Student: What chemical problem does this site on the Sphingorhabdus DUF2141 domain-containing protein pose?

Tutor: It mixes aromatic and charged side chains on strands with loops rich in methionine, glycine and proline. A binder must cover greasy surface while satisfying the polar groups it takes away from water.

Student: The target sequence is: MCAASISTASIAQNAAAKLDVNFTGIEEKEGAILGVVFNSEDAYNGKGAPVRQIMISADKAEVSTALEGLEAGVYAIKAFHDIDGDMKMSTNPYGMPIEPFAFSNNAVGNMGPAKWADAKFEVKPGANVHAIVIK

The starting minibinder, 77 residues long, is: SKLEMYLKRRLYSIKMYLEAKERFEARKKVKGLSKKERRDFMLMDLNELMDMAIYMMYINIYYRLALKAYKKEKGLN

Predicted starting complex, target first:
């Protein structure tokens, strides 16, 4: 074993996580689900870089993707369904967004995006699953 | 009036959202960035764009409620 044998033996578990993200409730089976993954409140609030991107075809009512090589810790996800597949967030003729969006924990916002405190979830060493309803 | 306030806020929010979209698209074309830098900047811009779209959605909801109340007050459809 390594120098702090018991504590260092757990390092691989804390550093090696896999997160399967399952998007459900997809009504328009077109385009892609776009997601942004955060591992800090500062990044979530625009004060730093997100850690991962999700982009997966929205060709079924439920689609899944795996994020591998994550460190164990606290995460949040913002997602939307880019129905046109143009990465521009479709709007109606008056410039209003018309595409569904969602947050981890199926958190909902009040007059804005869902708060980090409501969207955050734990990623543990090993396999993790998180489901998000796209509405 | 409340309707005029939300109309102004709605028009402004649409303008700001469209400007954010322009910045997001312009950054896609920036050259000389490392792979990591390009991804980080793109994701930060996408995060901003998503937040602004959500704010605009809420402003539009309040505008539509104010318009409905105005029409009812004035006997319009």
């Amino acid at each position: 074993m390594c120098a702090a044998s018991i504590s260092t033996a757990s390092i691989a578990q804390n550093a090696a996580a896999k997160l399967d993200v399952n998007f459900t409730g997809i009504e328009e089976k077109e385009g892609a689900i776009l997601g942004v993954v955060f591992n800090s409140e500062d990044a979530y609030n625009g004060k730093g870089a997100p850690v991962r991107q999700i982009m997966i075809s929205a060709d079924k009512a439920e689609v899944s993707t795996a994020l591998e090589g994550l460190e164990a810790g606290v995460y949040a996800i913002k997602a939307f369904h880019d129905i046109d597949g143009d990465m521009k967030m479709s709007t109606n003729p008056y410039g209003m967004p018309i595409e569904p969006f969602a947050f981890s924990n199926n958190a909902v916002g009040n007059m804005g995006p869902a708060k980090w405190a409501d969207a955050k979830f734990e990623v543990k060493p090993g396999a993790n699953v998180h489901a998000i309803v796209i509405k | 009036s409340k309707l005029e306030m939300y109309l102004k806020r709605r028009l402004y929010s649409i303008k700001m959202y469209l400007e954010a979209k322009e910045r997001f698209e312009a950054r896609k074309k920036v050259k000389g960035l490392s792979k990591k830098e390009r991804r980080d900047f793109m994701l930060m811009d996408l995060n901003e764009l998503m937040d602004m779209a959500i704010y605009m959605m809420y402003i539009n909801i309040y505008y539509r409620l104010a318009l409905k109340a105005y029409k009812k007050e004035k006997g319009l459809n």

How are substitutions in the binder judged?

Tutor: Structures and outcomes alike are computed rather than measured, with each effect drawn from a comparison of predicted interfaces. Each mutant is made from, and compared with, the best so far, which we call the working design.

Student: What is your best estimate of whether N47->E/D51->Y strengthens, weakens or preserves binding?

Tutor: It weakens it greatly, by this estimate. Binder N47 hydrogen-bonds to target K78 and the backbone of target A43 and Y44, while binder D51 forms a salt bridge with that lysine. The mutant cannot be placed reliably, so disruption of this polar network is only an inference.

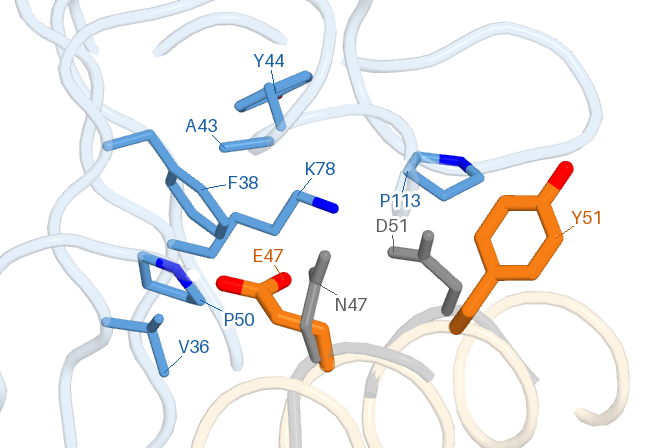
N47->E/D51->Y is overlaid on the earlier pose near target A43, Y44 and K78, with old side chains gray, new ones orange and target residues blue. Each close-up shows one of several predicted models, with close polar atoms joined by dashes; the text follows the consensus of the predictions, so the two can differ.

Student: Is binding lower or higher after D40->T/D51->Y?

Tutor: Much lower, in the prediction. T40 only grazes target A49, which D40 rests against. Y51 hydrogen-bonds to target K78 and the target Y44 backbone, but the salt bridge is gone and the binder shifts. Neutral hydrogen bonds may be a poor substitute for the charge pair.

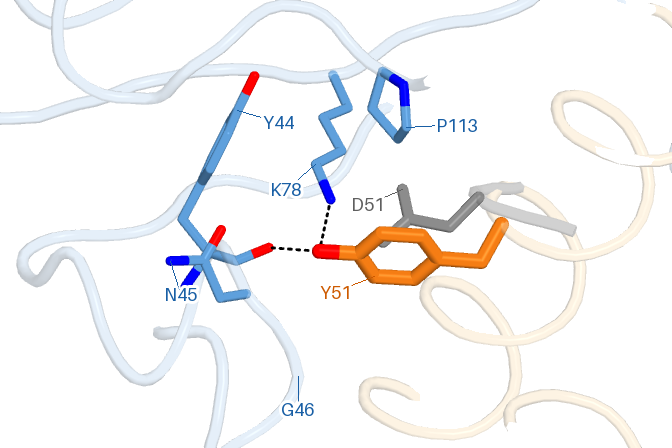
D51->Y is shown with target Y44, N45, K78 and P113.

Student: Does M42->I make this a weaker binder?

Tutor: No, predicted binding is about the same. M42 merely brushes target Q53 and isoleucine makes no lasting contact, suggesting a peripheral position. M42 stays.

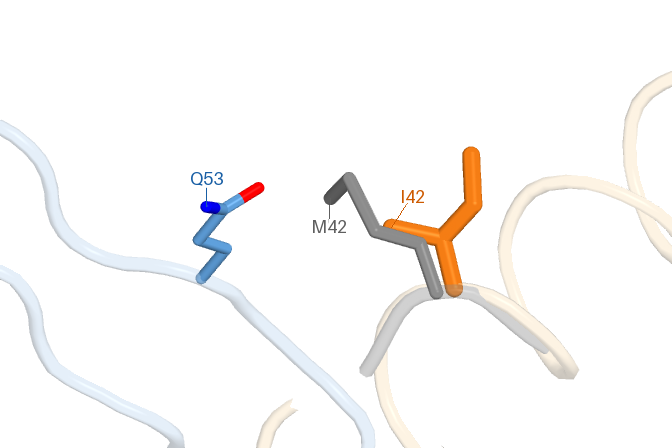
M42->I is shown beside target Q53.

Student: Would you expect M50->R/D51->I to strengthen, weaken or preserve binding?

Tutor: I expect it to weaken sharply. M50 nestles among target K78, A79, F80 and M89, beside the D51 salt bridge. No dependable pose emerges, plausibly because a positive charge arrives near the lysine just as its negative partner leaves.

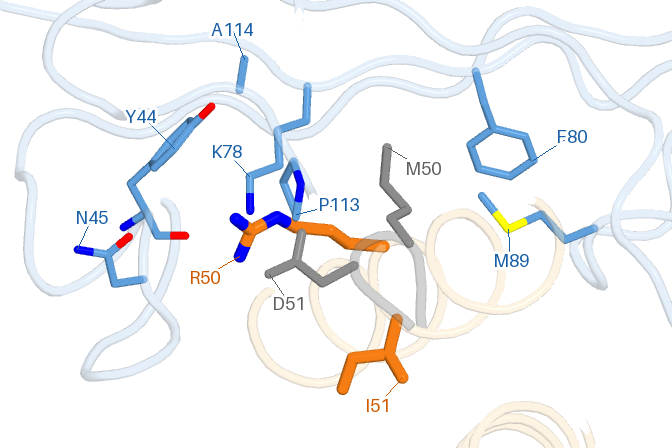
M50->R/D51->I is overlaid on the earlier pose near target K78, F80 and M89.

Student: Is binding lower or higher after M57->Y?

Tutor: Higher, as modelled. M57 touches only target F101, whereas tyrosine also reaches target M96 and P97. Its broad ring probably covers this nonpolar patch more fully. This mutant becomes the working design.

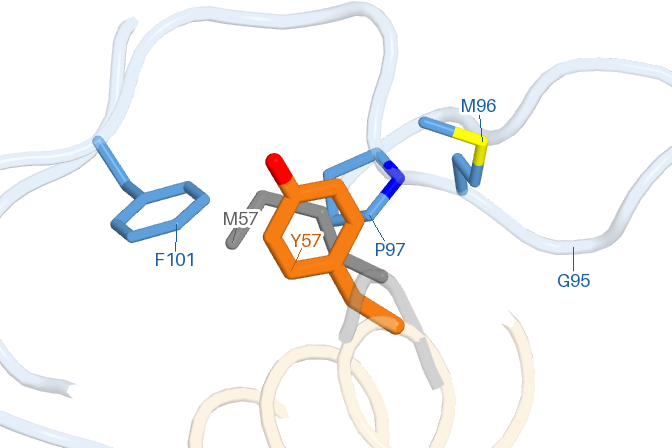
M57->Y is shown with target M96, P97 and F101.

Student: Does M44->S weaken the binder?

Tutor: Yes, it is predicted to bind more weakly. M44 lies against target G48 and A49, which serine scarcely reaches. A small polar side chain seems a poor cover for this loop.

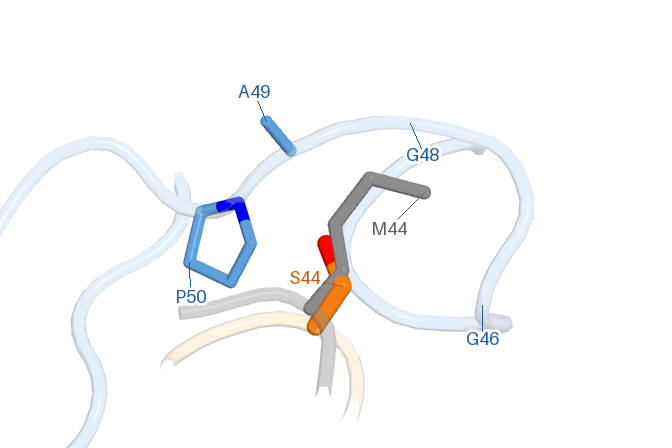
M44->S is shown with target G48, A49 and P50.

Student: What is your estimate for Y12->W/D51->F?

Tutor: Far weaker binding, by this estimate. In the working design, Y12 leans on target M111 and D51 pairs with target K78. The mutant's placement is uncertain. Losing the salt bridge is again a suspect, though the bulky tryptophan may contribute.

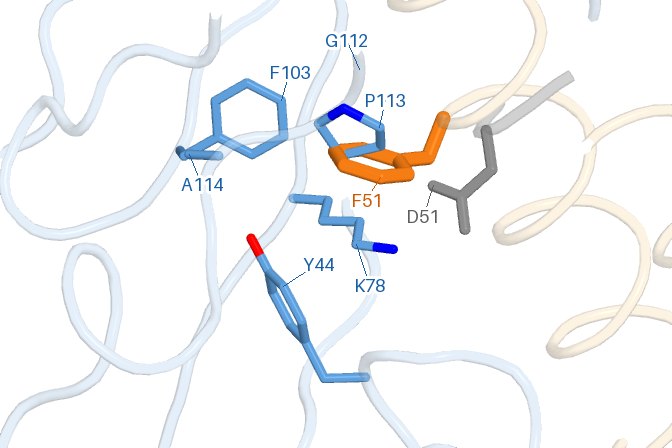
D51->F is overlaid on the earlier pose near target K78, F103 and P113.

Student: Does binding fall or rise with Y12->N/Y57->Q?

Tutor: It falls, in the prediction. N12 loses the tyrosine's contact with target M111, and Q57 keeps target F101 but gives up M96 and P97. Both trade rings for polar amides, so either could be responsible.

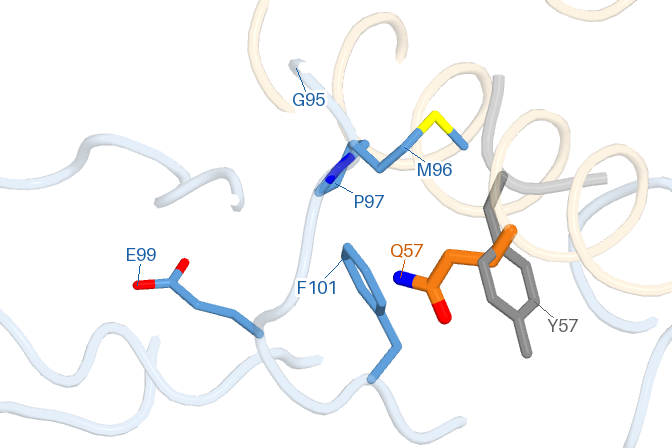
Y57->Q is shown with target M96, P97 and F101.

Student: Does I54->D/M56->L make a weaker binder?

Tutor: Yes, far weaker as computed. I54 sits among target M89, F101, F103, G112 and P113, while M56 only skims target G95. The mutant has no trustworthy pose. Burying a carboxylate in that greasy hollow is the likelier cost, though the substitutions are not separated.

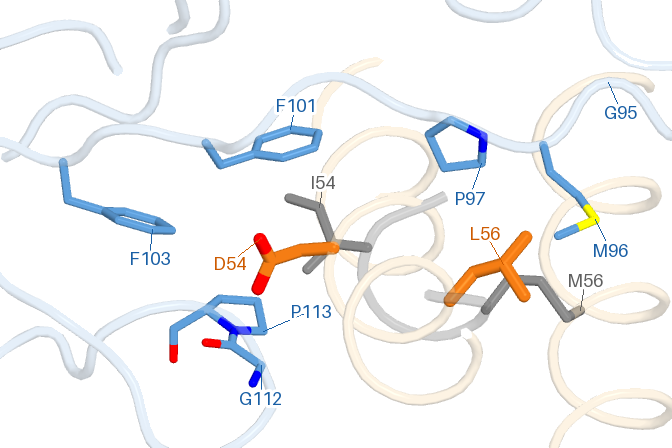
I54->D/M56->L is shown with target G95, F101, F103 and P113.

Student: Should R39->N strengthen, weaken or preserve binding?

Tutor: Weaken it, by this estimate. Although R39 lies near the similarly charged target R52, it hydrogen-bonds to the backbone of target V51. Asparagine holds no contact, perhaps being too short, and that loss apparently outweighs any relief from repulsion.

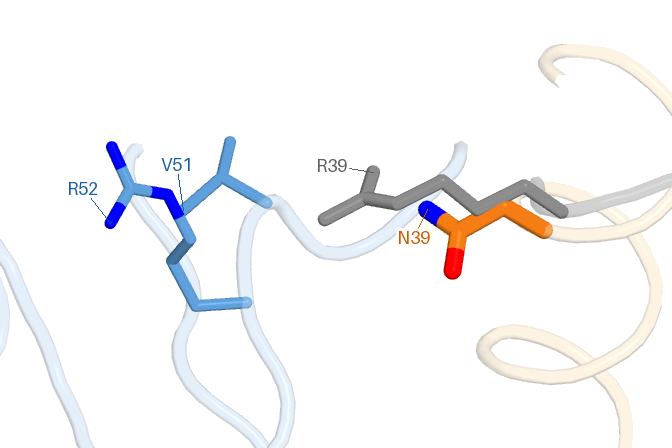
R39->N is shown with target V51 and R52.

Student: Is binding lower or higher after Y57->A/R64->V?

Tutor: Lower, as modelled. The ring's contacts with target M96, P97 and F101 shrink to a faint touch on P97. V64 meets target M96 more closely than arginine does, but seemingly cannot compensate.

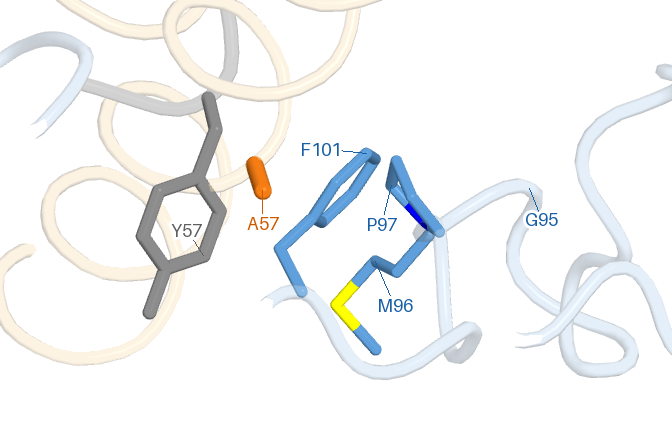
Y57->A is shown with target M96, P97 and F101.

Student: Does Y62->H weaken binding?

Tutor: Yes, according to the prediction. Y62 rests on target N110 and M111 and hydrogen-bonds to the N110 backbone. Histidine keeps only the M111 contact, probably for lack of reach.

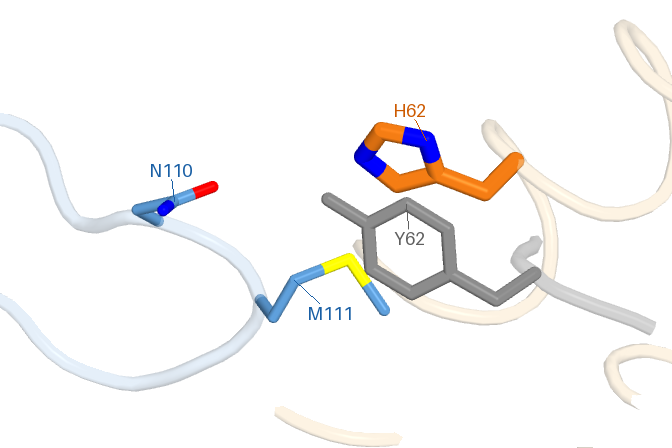
Y62->H is shown with target N110 and M111.

Student: What is your best estimate for Y57->M/Y58->F?

Tutor: It strengthens binding, by this estimate. The restored M57 now touches target M96, P97 and F101, as the tyrosine does. F58 loses a hydrogen bond to the backbone of target G109 but still lies along target G109 to G112. Perhaps the hydroxyl costs more to strip of water than its bond repays, though the contacts alone do not explain the gain. This becomes the working design.

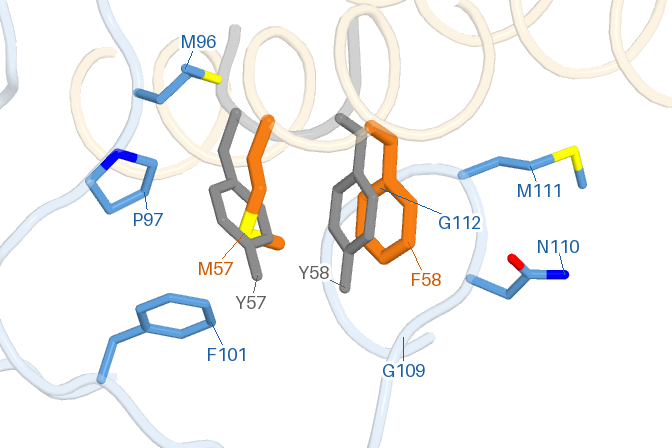
Y57->M/Y58->F is shown with target M96, P97, F101 and G109 to G112.

Student: Is binding lower or higher after L46->G?

Tutor: Neither; the prediction is essentially the same. Glycine gives up leucine's contacts with target V36 and F80. Meanwhile binder M50 trades target A79 and F80 for F101 and F103, which may compensate. L46 stays.

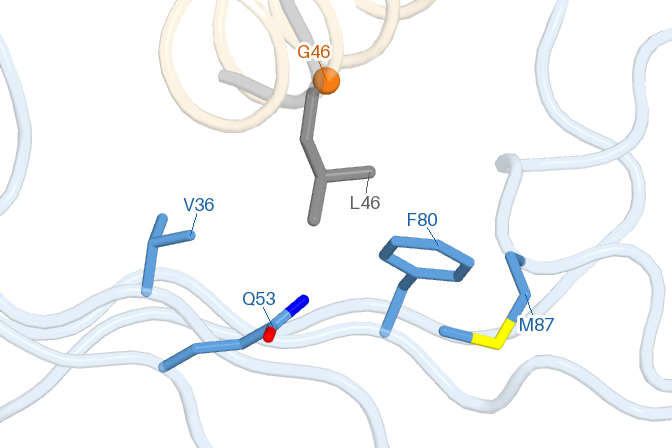
L46->G is shown with target V36 and F80.

Student: Does D40->V make this a weaker binder?

Tutor: No, computed binding is about unchanged. Both side chains rest on target A49, so the charge appears dispensable here. The working design keeps D40.

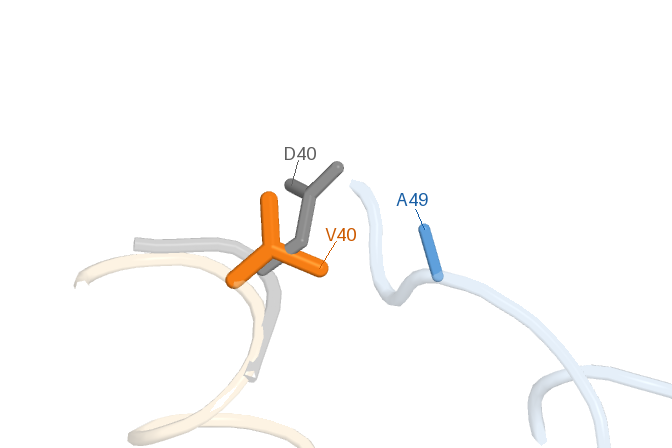
D40->V is shown beside target A49.

Student: Would M44->V strengthen, weaken or preserve binding?

Tutor: Preserve it, by this estimate. Valine loses target G48 but holds target A49. Set beside the serine result, this suggests that a modest nonpolar contact suffices. M44 is retained.

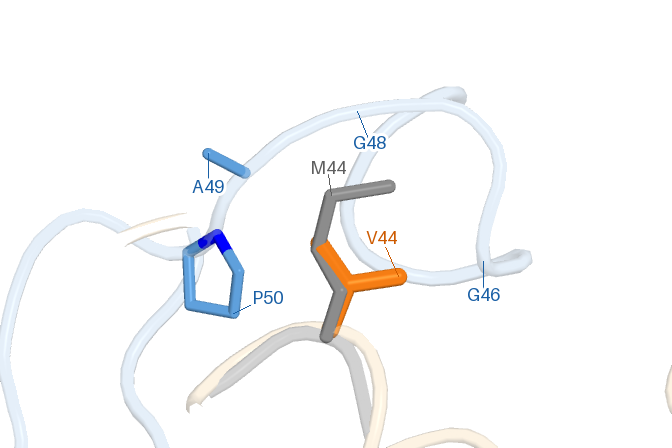
M44->V is shown with target G48 and A49.

Student: Is binding lower or higher after R9->K?

Tutor: Neither, as modelled. Both long, positive side chains lie against target M111, so arginine's particular head group seems unnecessary. The substitution is not carried forward.

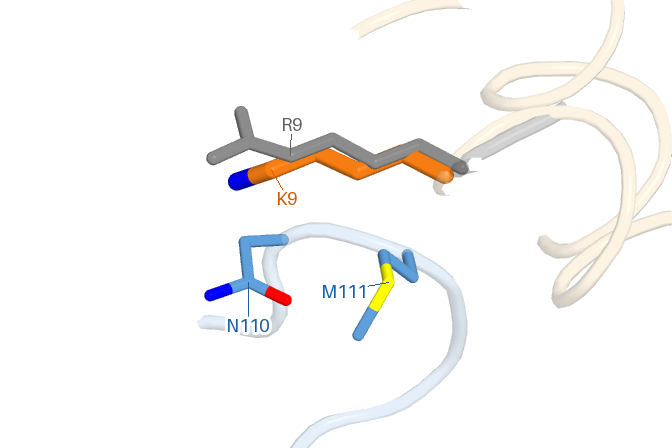
R9->K is shown with target N110 and M111.

Student: Does Y12->F/F58->I weaken the binder?

Tutor: Yes, predicted binding is weaker. F12 preserves the contact with target M111, but I58 touches only M111, where F58 spans target G109 to G112. A branched side chain probably fits this glycine-rich loop less well than a flat ring, though position 12 may share the blame.

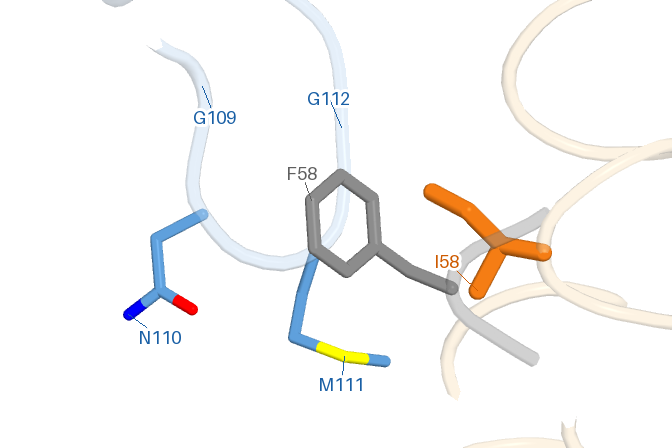
F58->I is shown with target G109, N110, M111 and G112.

Student: Which design comes out best overall?

Tutor: The one produced by Y57->M/Y58->F: SKLEMYLKRRLYSIKMYLEAKERFEARKKVKGLSKKERRDFMLMDLNELMDMAIYMMFINIYYRLALKAYKKEKGLN

It is predicted to bind far better than the start. Since position 57 has returned to methionine, Y58->F is the only net substitution and accounts for that difference.

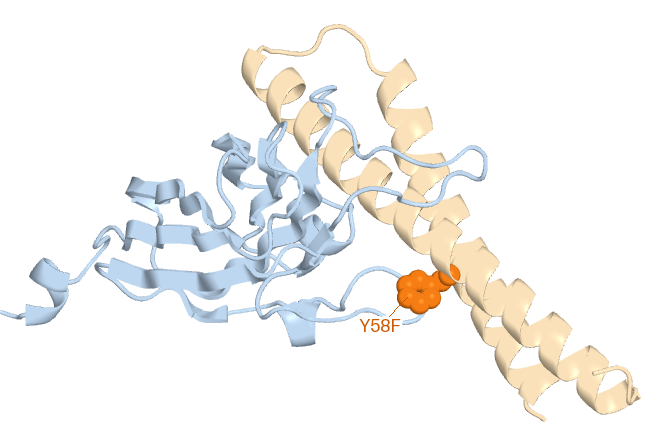
The final complex shows the target in pale blue and the binder in pale orange, with the Y58->F side chain as orange spheres.

Student: So what does this target want from a binder?

Tutor: The predictions favor an interface carried mainly by the binder's second helix, with nonpolar side chains around a polar anchor. That anchor is binder N47 and D51 meeting target K78. Every mutant lacking D51 fares far worse, although each carries a second substitution. Nearby, binder M50 and I54 supply hydrophobic bulk against target F80 and F101, respectively.

They also favor phenylalanine at binder 58 along the target's G109 to G112 loop, methionine or tyrosine at 57, and a nonpolar side chain at 44. Binder R39 and Y62 do better than the shorter replacements tried, while positions 9, 40, 42 and 46 each tolerate a substitution. The changes to avoid, by these predictions, are removing the acid at 51, putting charge at 50 or 54, and placing small or polar side chains such as serine at 44 and alanine or glutamine at 57.